# Editing a helical minibinder against a bacterial nucleotidyltransferase domain

The target was a nucleotidyltransferase domain-containing protein from the Terrabacteria group. Its site comprised a helix bearing aromatic and acidic side chains, the loop and strand that follow it, and a neighboring loop.

Target sequence: MGAEGAREPVTAGAENAPHTGATGIPDQVRSALRACFQAYPWVKRVLVFGSRARGDAEERSDIDLAVEAPGASEHQWLELYFAIEELDTLLKIDLVRLEHASDELRREILSHGVTVYERS

The binder was an 87-residue minibinder with three helices.

Starting sequence: SEEELERRAERLLRAAFREAERIRDPDEAMELWREVKRALREIFREVLRQSDDPAKILKRFKENKRRLRKGILEVIDRVREEERRRQ

This is the structural model for those sequences.
């Protein structure tokens, strides 16, 4: 098997029995998240961090997401926040706006986060 | 107003948890979660449009949603324990 990056676009999310992809996010929720982010052109990239990125998440673990959204207005951010809150899941989804995160948190996310969505 | 928002949210949650006492099916719990989450959002969106402090309103919404989520998970745990006892 090649490096994780070489495998990930095709196999990690599509082939696995939805519980163990590279993001650690259940497939149904991951798909809903990606569809949601696609609807907001100003969202550039989203990374999962925390336990799901480390691979030690439990079934009810939070989904910690960092959103790269340079230039987004406060109202645009709130629209995304509410869209995420409408997703049909009981998992707690925590959004962090990457541009507003502390330097320490930003470094953690960029060093160890796993990309969930990136606009092409 | 913020006081009215909190009263509406509190009434909604209290009613939801009374209904939850009768739930015997995880699908019903999920439906209740969806309905109440939607209703909470509408309450908070109404006030948010008028607010000069959207971060405060968002914080309150998150707190109320967390309370709802906790209650729904407790219902699901109860229903699953009841299923195990029947087996």
């Amino acid at each position: 098997m090649g490096a994780e990056g070489a495998r990930e676009p095709v196999t990690a999310g599509a082939e696995n029995a939805p519980h163990t992809g590279a993001t650690g996010i259940p497939d149904q929720v991951r798909s809903a998240l990606r569809a949601c982010f696609q609807a907001y052109p100003w969202v550039k990239r989203v990374l999962v961090f925390g336990s799901r990125a480390r691979g030690d998440a439990e079934e009810r673990s939070d989904i910690d997401l960092a959103v790269e959204a340079p230039g987004a207005s406060e109202h645009q951010w709130l629209e995304l926040y509410f869209a995420i809150e409408e997703l049909d899941t009981l998992l707690k989804i925590d959004l962090v706006r990457l541009e507003h995160a502390s330097d320490e948190l930003r470094r953690e996310i960029l060093s160890h986060g796993v990309t969930v969505y990136e606009r092409s | 107003s913020e006081e009215e928002l909190e009263r509406r949210a509190e009434r909604l949650l209290r009613a939801a948890f009374r209904e939850a006492e009768r739930i015997r099916d995880p699908d019903e719990a999920m439906e209740l979660w969806r309905e109440v989450k939607r209703a909470l959002r509408e309450i908070f969106r109404e006030v948010l449009r008028q607010s000069d402090d959207p971060a405060k309103i968002l914080k309150r919404f998150k707190e109320n949603k967390r309370r709802l989520r906790k209650g729904i998970l407790e219902v699901i745990d109860r229903v699953r324990e009841e299923e195990r006892r029947r087996q």

Each design below was made by editing the baseline, meaning the best sequence up to that point. All structures, and all gains, losses and ties, were computed estimates rather than measurements.

## W33->D/K37->H/R41->M

The first design, W33->D/K37->H/R41->M, was predicted to weaken binding. It removed a large aromatic ring and two positive charges from the binder's second helix while adding an acid. Neither it nor the starting binder could be placed reliably on the target, so contacts could not explain the loss.

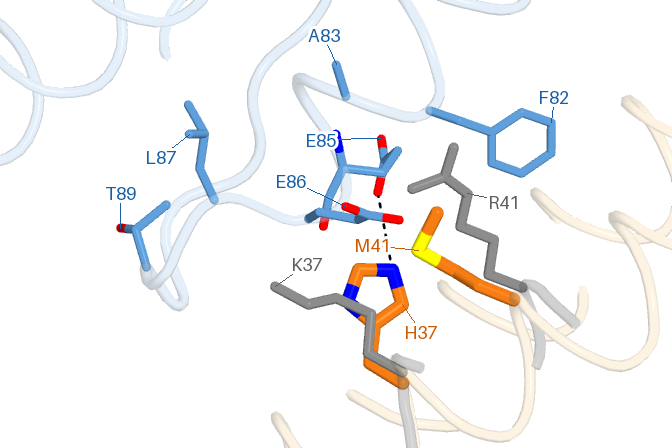
R41->M and K37->H near target F82, E85, E86 and L87, with old side chains in gray, new ones in orange and target residues in blue. Only one of the repeated predictions is pictured each time, with dashes for its possible hydrogen bonds; only those that persist from model to model count as bonds in the text.

## D77->Q

D77->Q, in the third helix, was predicted to impair binding. Glutamine remains polar but lacks aspartate's negative charge. With the binder's position uncertain both before and after, no partner for that charge could be identified, and the edit was dropped.

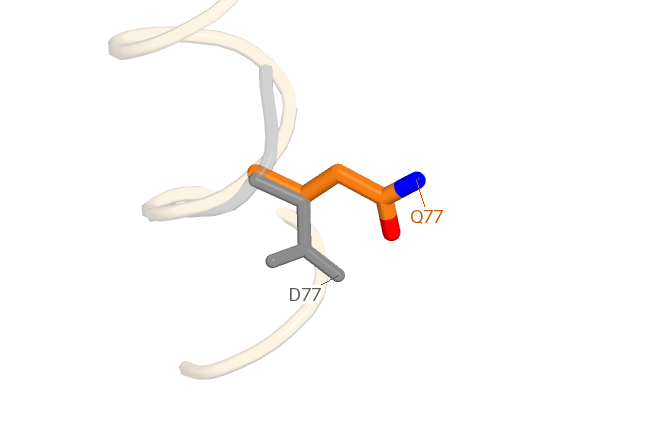
D77->Q, with the old binder overlaid on the new pose and no target residue close enough to draw.

## L58->W/K65->E/I72->F

Three edits along the third helix, L58->W/K65->E/I72->F, were together predicted to be damaging. Two aliphatic side chains became bulky aromatics, and a positive charge turned negative. No dependable binding arrangement emerged to show whether size or charge mattered more.

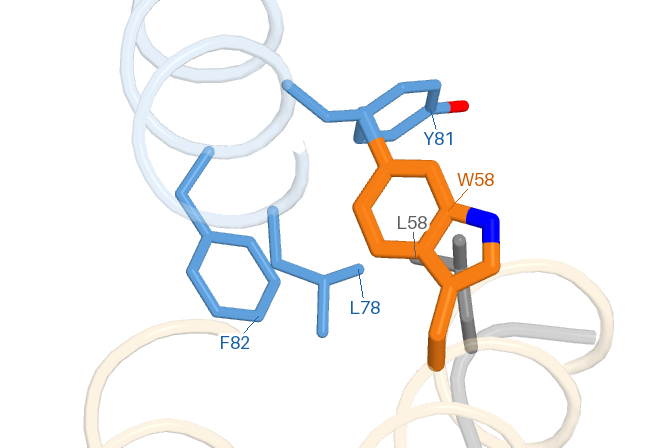
L58->W beside target L78, Y81 and F82.

## W33->M/K62->W/R69->W

Weaker binding was predicted for W33->M/K62->W/R69->W. This design took a tryptophan off the second helix and put two on the third, in place of basic residues. Large rings can bury a good deal of surface, but this combination left the binder's placement unresolved.

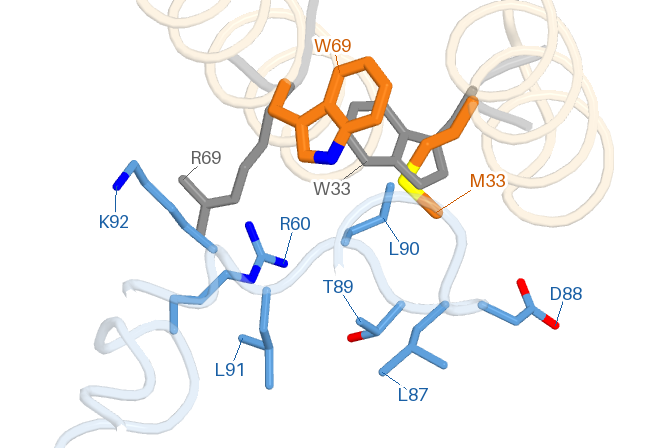
R69->W and W33->M with target R60 and the loop from L87 to K92.

## R69->Y

On its own, R69->Y was predicted to impair binding. Tyrosine replaced a flexible, charged side chain with a neutral ring, and neither model was certain enough to interpret. The starting sequence remained the baseline.

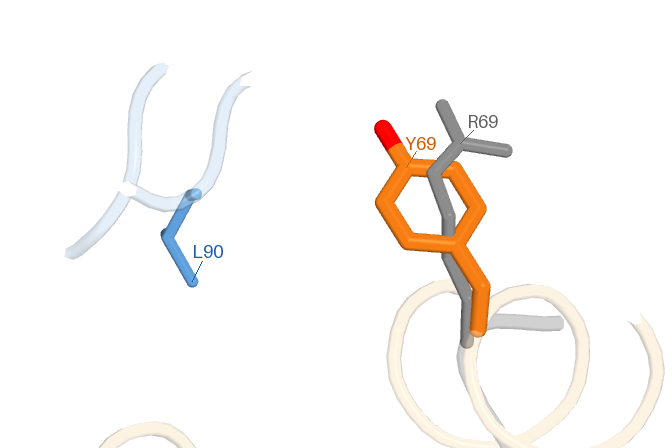
R69->Y near target L90, with the old binder overlaid on the new pose.

## K37->R/F44->L/P54->F

The combination K37->R/F44->L/P54->F was predicted to strengthen binding, and the binder now took up a well-defined position. On its second helix, R37 hydrogen-bonded to the backbone of target E85 and L87, while L44 rested against target F82. On its third, F54 lay against target E74.

Each edit made chemical sense. Arginine can reach several backbone carbonyls at once, leucine offers a compact nonpolar surface to an aromatic ring, and phenylalanine extends much farther than proline. Because they arrived together, none could be credited alone. All three entered the baseline.

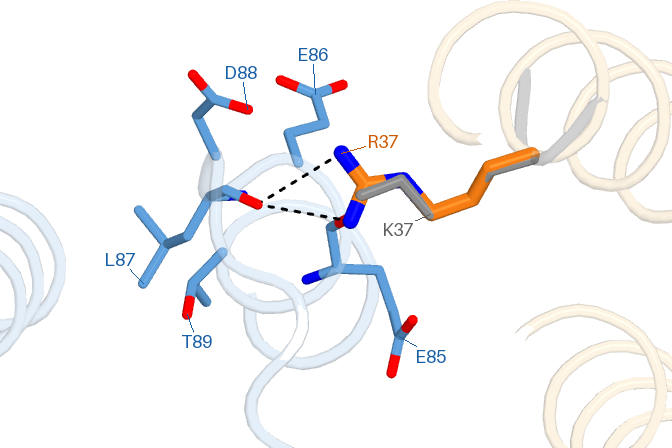
K37->R beside target residues E85 to T89, with the old binder overlaid on the new pose.

## R69->H

Against this baseline, R69->H was predicted to weaken binding sharply. Binder R69 had hydrogen-bonded to the backbone of target L90 and leaned on target K92. With histidine, the complex lost its defined arrangement. The shorter side chain may have been unable to hold the target loop in this setting, and arginine stayed.

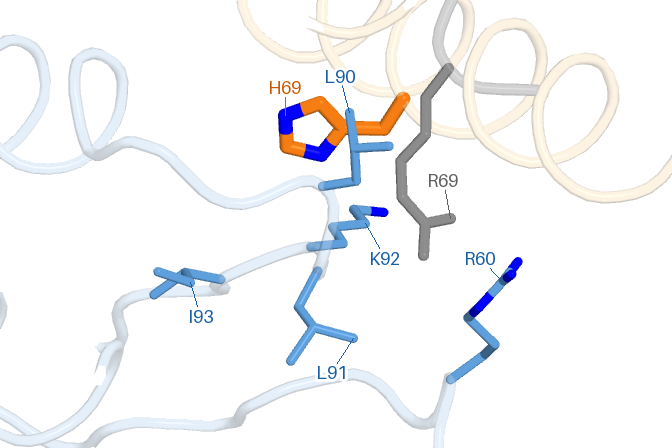
R69->H with target R60 and residues L90 to I93.

## L58->M/N64->Q/R69->H

L58->M/N64->Q/R69->H was predicted to be damaging. In the baseline, binder L58 sat against target L78 and Y81, while binder N64 had no consistent partner. The design thus altered a hydrophobic contact as well as the loop contact at binder position 69, and its placement became uncertain. The separate effects of the methionine and glutamine were unknown.

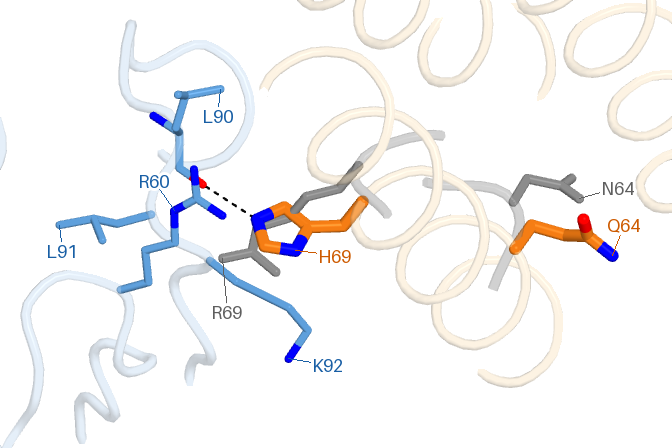
R69->H and N64->Q with target R60, L90, L91 and K92.

## R34->D

The charge reversal R34->D was predicted to impair binding severely. From the second helix, binder R34 had formed a salt bridge with target D88. Aspartate would remove that attraction and set one acid opposite another, a likely reason why the binder no longer settled into a clear position.

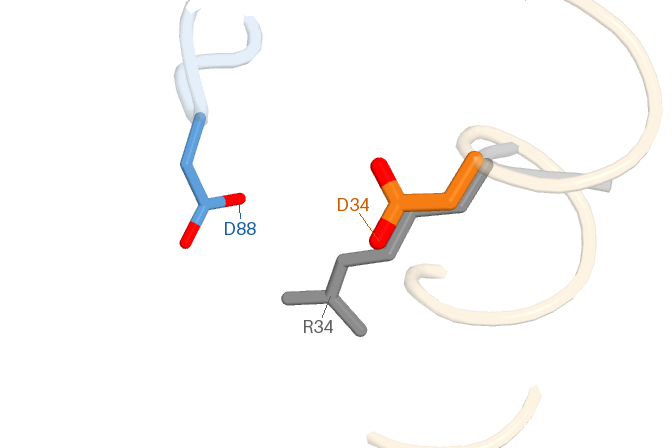
R34->D opposite target D88.

## F61->T/I76->E/R80->E

A large loss in binding was predicted for F61->T/I76->E/R80->E, all on the third helix. Binder F61 had pressed against target Y81 and E85, binder I76 had grazed target R60 and L90, and binder R80 had sat near the similarly charged target R60.

The edited binder could not be positioned with confidence. Losing the ring, or bringing an acid near a leucine, could have been costly, though the effects were inseparable. Any benefit from offering negative charge to target R60 was apparently outweighed.

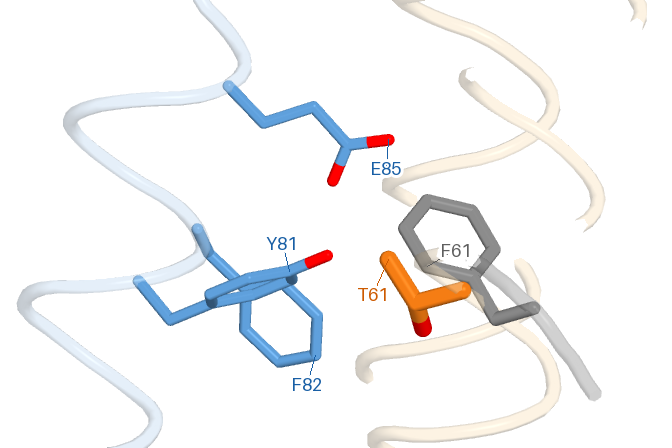
F61->T beside target Y81, F82 and E85.

## R66->D

The charge reversal R66->D was predicted to improve binding. Arginine at this third-helix position had made no lasting contact, whereas aspartate just reached target K92. The contact was slight, so the gain may have come from a better charge match near that lysine. D66 was carried forward.

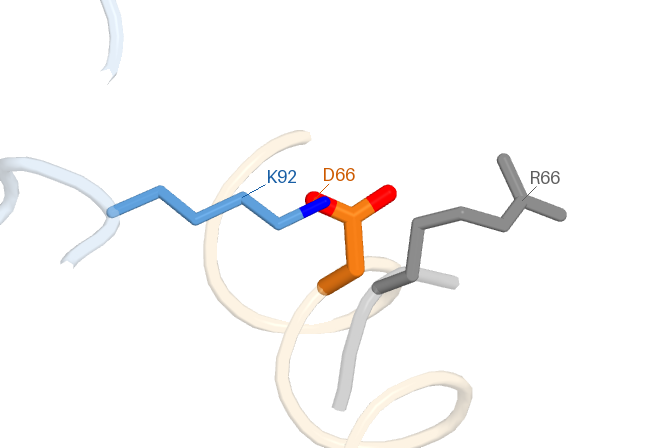
R66->D near target K92.

## R80->L

R80->L, toward the end of the third helix, was predicted to be highly damaging. Arginine had been close to target R60, an apparently repulsive pairing, and leucine found no regular partner. These contacts did not explain the loss. One possibility was that an exposed position poorly suited a hydrophobic side chain.

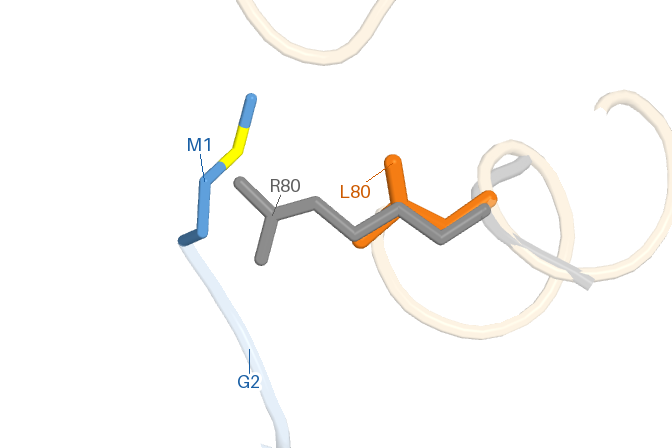
R80->L with target M1 and G2, the old binder overlaid on the new pose.

## D27->W

D27->W was predicted to be tolerated, with binding essentially unchanged. At the start of the binder's second helix, aspartate had brushed target A3 and A6, and tryptophan similarly skimmed target E8 and P9. Such glancing contacts outside the main site probably contributed little either way. The baseline kept D27.

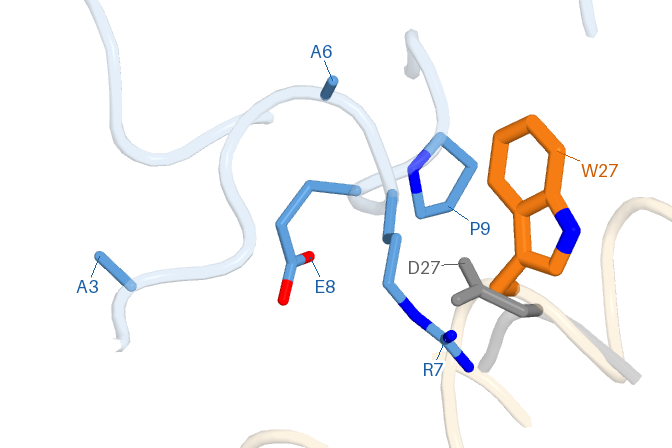
D27->W near target A3, A6, E8 and P9.

## R37->T/R41->Y/R69->Y

Replacing three arginines through R37->T/R41->Y/R69->Y was predicted to weaken binding greatly. Binder R37 had hydrogen-bonded to the backbone of target L87, binder R41 had stretched across target F82, E85 and E86, and binder R69 had rested on target L90 and K92.

No reliable arrangement survived. Threonine is much shorter than arginine, and neither it nor tyrosine brings positive charge to the target's acidic stretch. Both reach and charge may have mattered, but the loss could not be assigned to one edit.

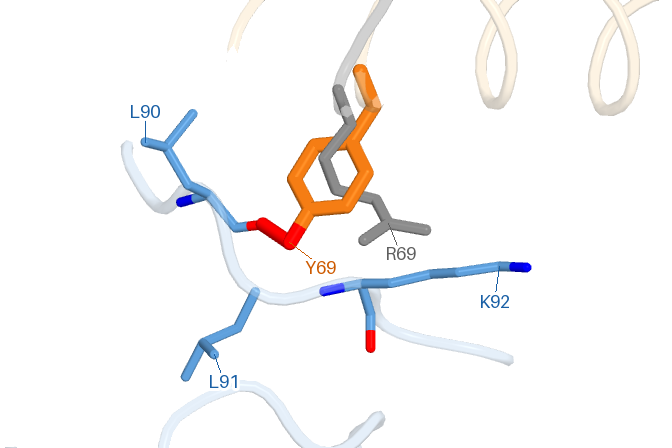
R69->Y beside target L90, L91 and K92.

## L73->V

Shortening a third-helix side chain with L73->V was predicted to impair binding. Leucine had packed against target R60, while valine made only faint contact with target R60 and L90. Valine probably reached too little of that surface, and its branching close to the backbone is also less favorable in a helix.

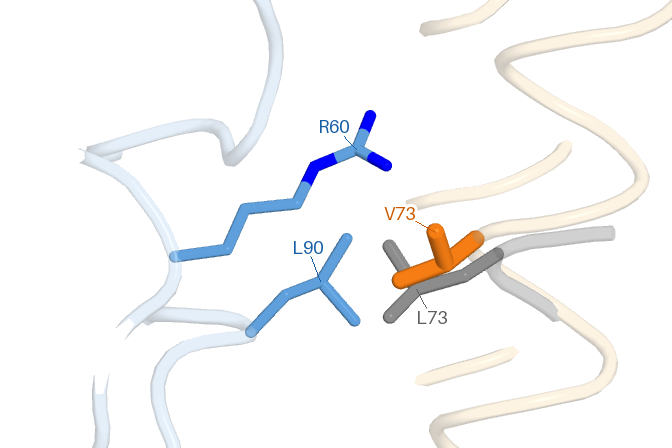
L73->V with target R60 and L90.

## L73->M

At the same position, L73->M was predicted to leave binding about the same. Methionine lay against both target R60 and L90. Elsewhere, binder L58 gained contact with target F82, while binder R45 and F61 lost their packing against target F82 and Y81, respectively.

Together with the valine result, this suggested that the position needed a nonpolar side chain with at least leucine's reach. Leucine remained in the baseline.

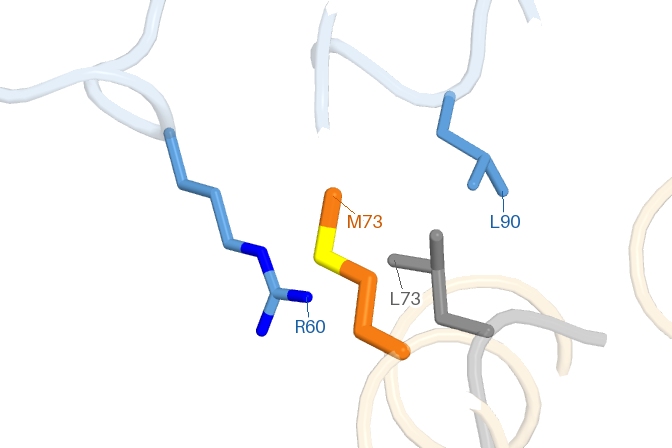
L73->M with target R60 and L90.

## R80->K

R80->K was predicted to be neutral and was not adopted. Unlike arginine, lysine did not stay near target R60, and it had no other persistent contact. Leucine had also lacked a partner here yet fared far worse, which hinted that positive charge or polarity mattered more than any direct interaction.

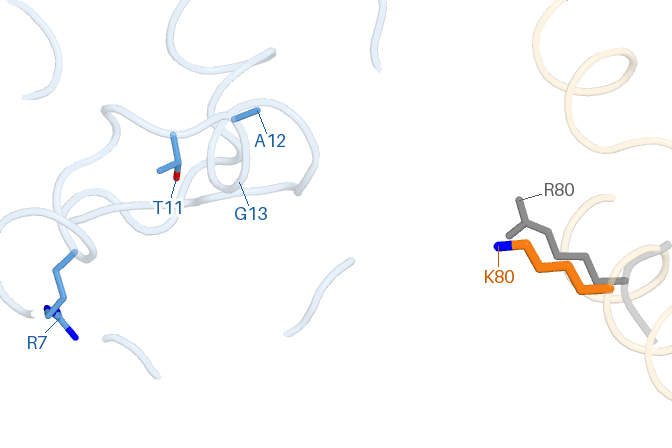
R80->K with target R7, T11, A12 and G13.

## R69->H

Applied to the current baseline, R69->H was predicted to strengthen binding. Here binder R69 had only packed against target L90 and K92. Histidine kept the K92 contact and hydrogen-bonded to the L90 backbone. Other contacts shifted too: binder L48 met target L78, binder I72 left target L90, and binder K62 moved from target Y81 to target D94, near the like charge of target K92.

The same edit had earlier been predicted to be very damaging, and the two baselines differed only by R66->D, about one helical turn away. That aspartate may have changed how the helix met the target loop, letting a shorter side chain fit. An edit's value evidently depended on its neighbors. H69 joined the baseline.

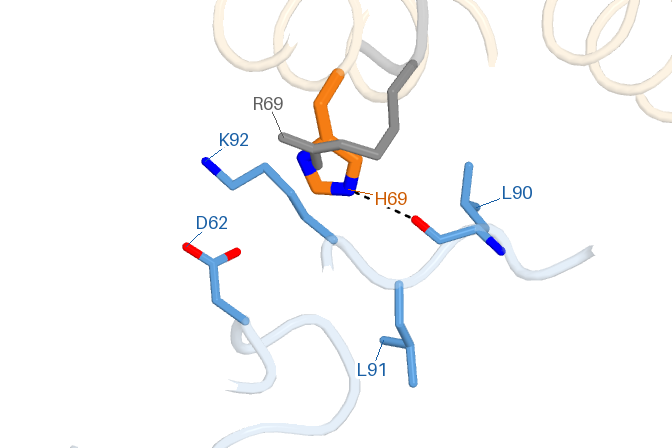
R69->H with target D62, L90, L91 and K92.

## E10->L/P26->L/K62->R

E10->L/P26->L/K62->R was predicted to be advantageous. Binder positions 10 and 26, on the first and second helices, had no consistent target contact before or after. On the third, K62 had touched target D94 while sitting close to target K92. Arginine only grazed D94 and no longer showed that like-charge pairing.

Reduced repulsion might have helped, as might effects of the leucines on the binder's own fold, but the contacts did not settle the question. All three edits were kept.

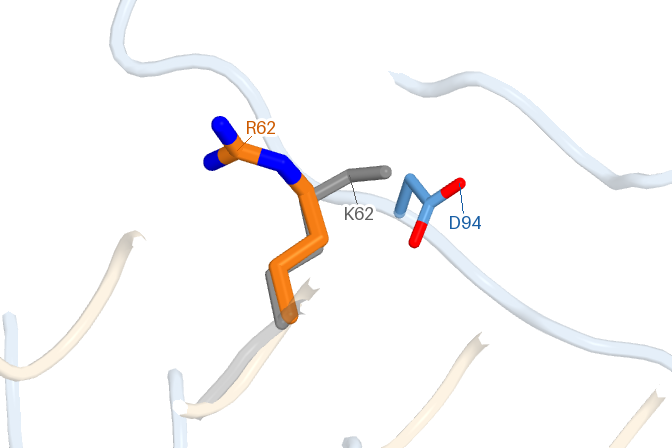
K62->R near target D94.

## The final design

That last design was the best overall, carrying E10->L/P26->L/K37->R/F44->L/P54->F/K62->R/R66->D/R69->H. It was predicted to bind far more strongly than the starting sequence, through a confidently modelled interface.

Final sequence: SEEELERRALRLLRAAFREAERIRDLDEAMELWREVRRALREILREVLRQSDDFAKILKRFRENKDRLHKGILEVIDRVREEERRRQ

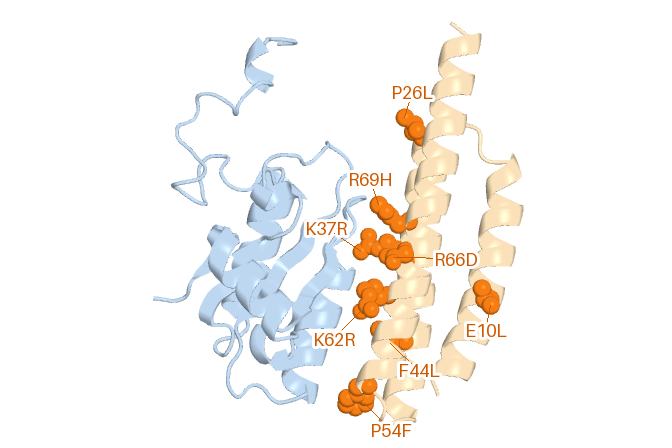
The final complex, with the target in pale blue, the binder in pale orange and side chains that differ from the start as orange spheres.

## What this target wants from a binder

The predictions favored a face built from the binder's second and third helices, with nonpolar side chains covering the target helix. Binder L44, L48, F54, L58 and F61 collectively covered target L78, Y81, F82 and their neighbors. A second group, binder M30, W33, L73 and I76, gathered around target L90. At position 73, leucine or methionine was preferred to valine.

The models also favored hydrogen bonds to the target's exposed backbone. Binder R37 reached target E85, L87 and T89, while binder W33, R41, K65 and H69 bonded to target T89, E85, I93 and L90, respectively. Histidine at binder position 69 was favored only with D66 present.

Charge was best matched locally. Binder R34 paired with target D88, binder R45 with target E86, and binder K65 with target E85 and D94. In the opposite direction, the binder's acidic D66 and D77 paired with target K92 and R60. Many of these final contacts were never tested by a single edit, so their individual worth remained uncertain.

The predictions argued against an acid at binder position 34, against leucine in place of a basic residue at 80, and against the combined replacements that stripped out the interface arginines or removed F61 and I76. Extra bulk at position 27, outside the main site, brought no predicted gain.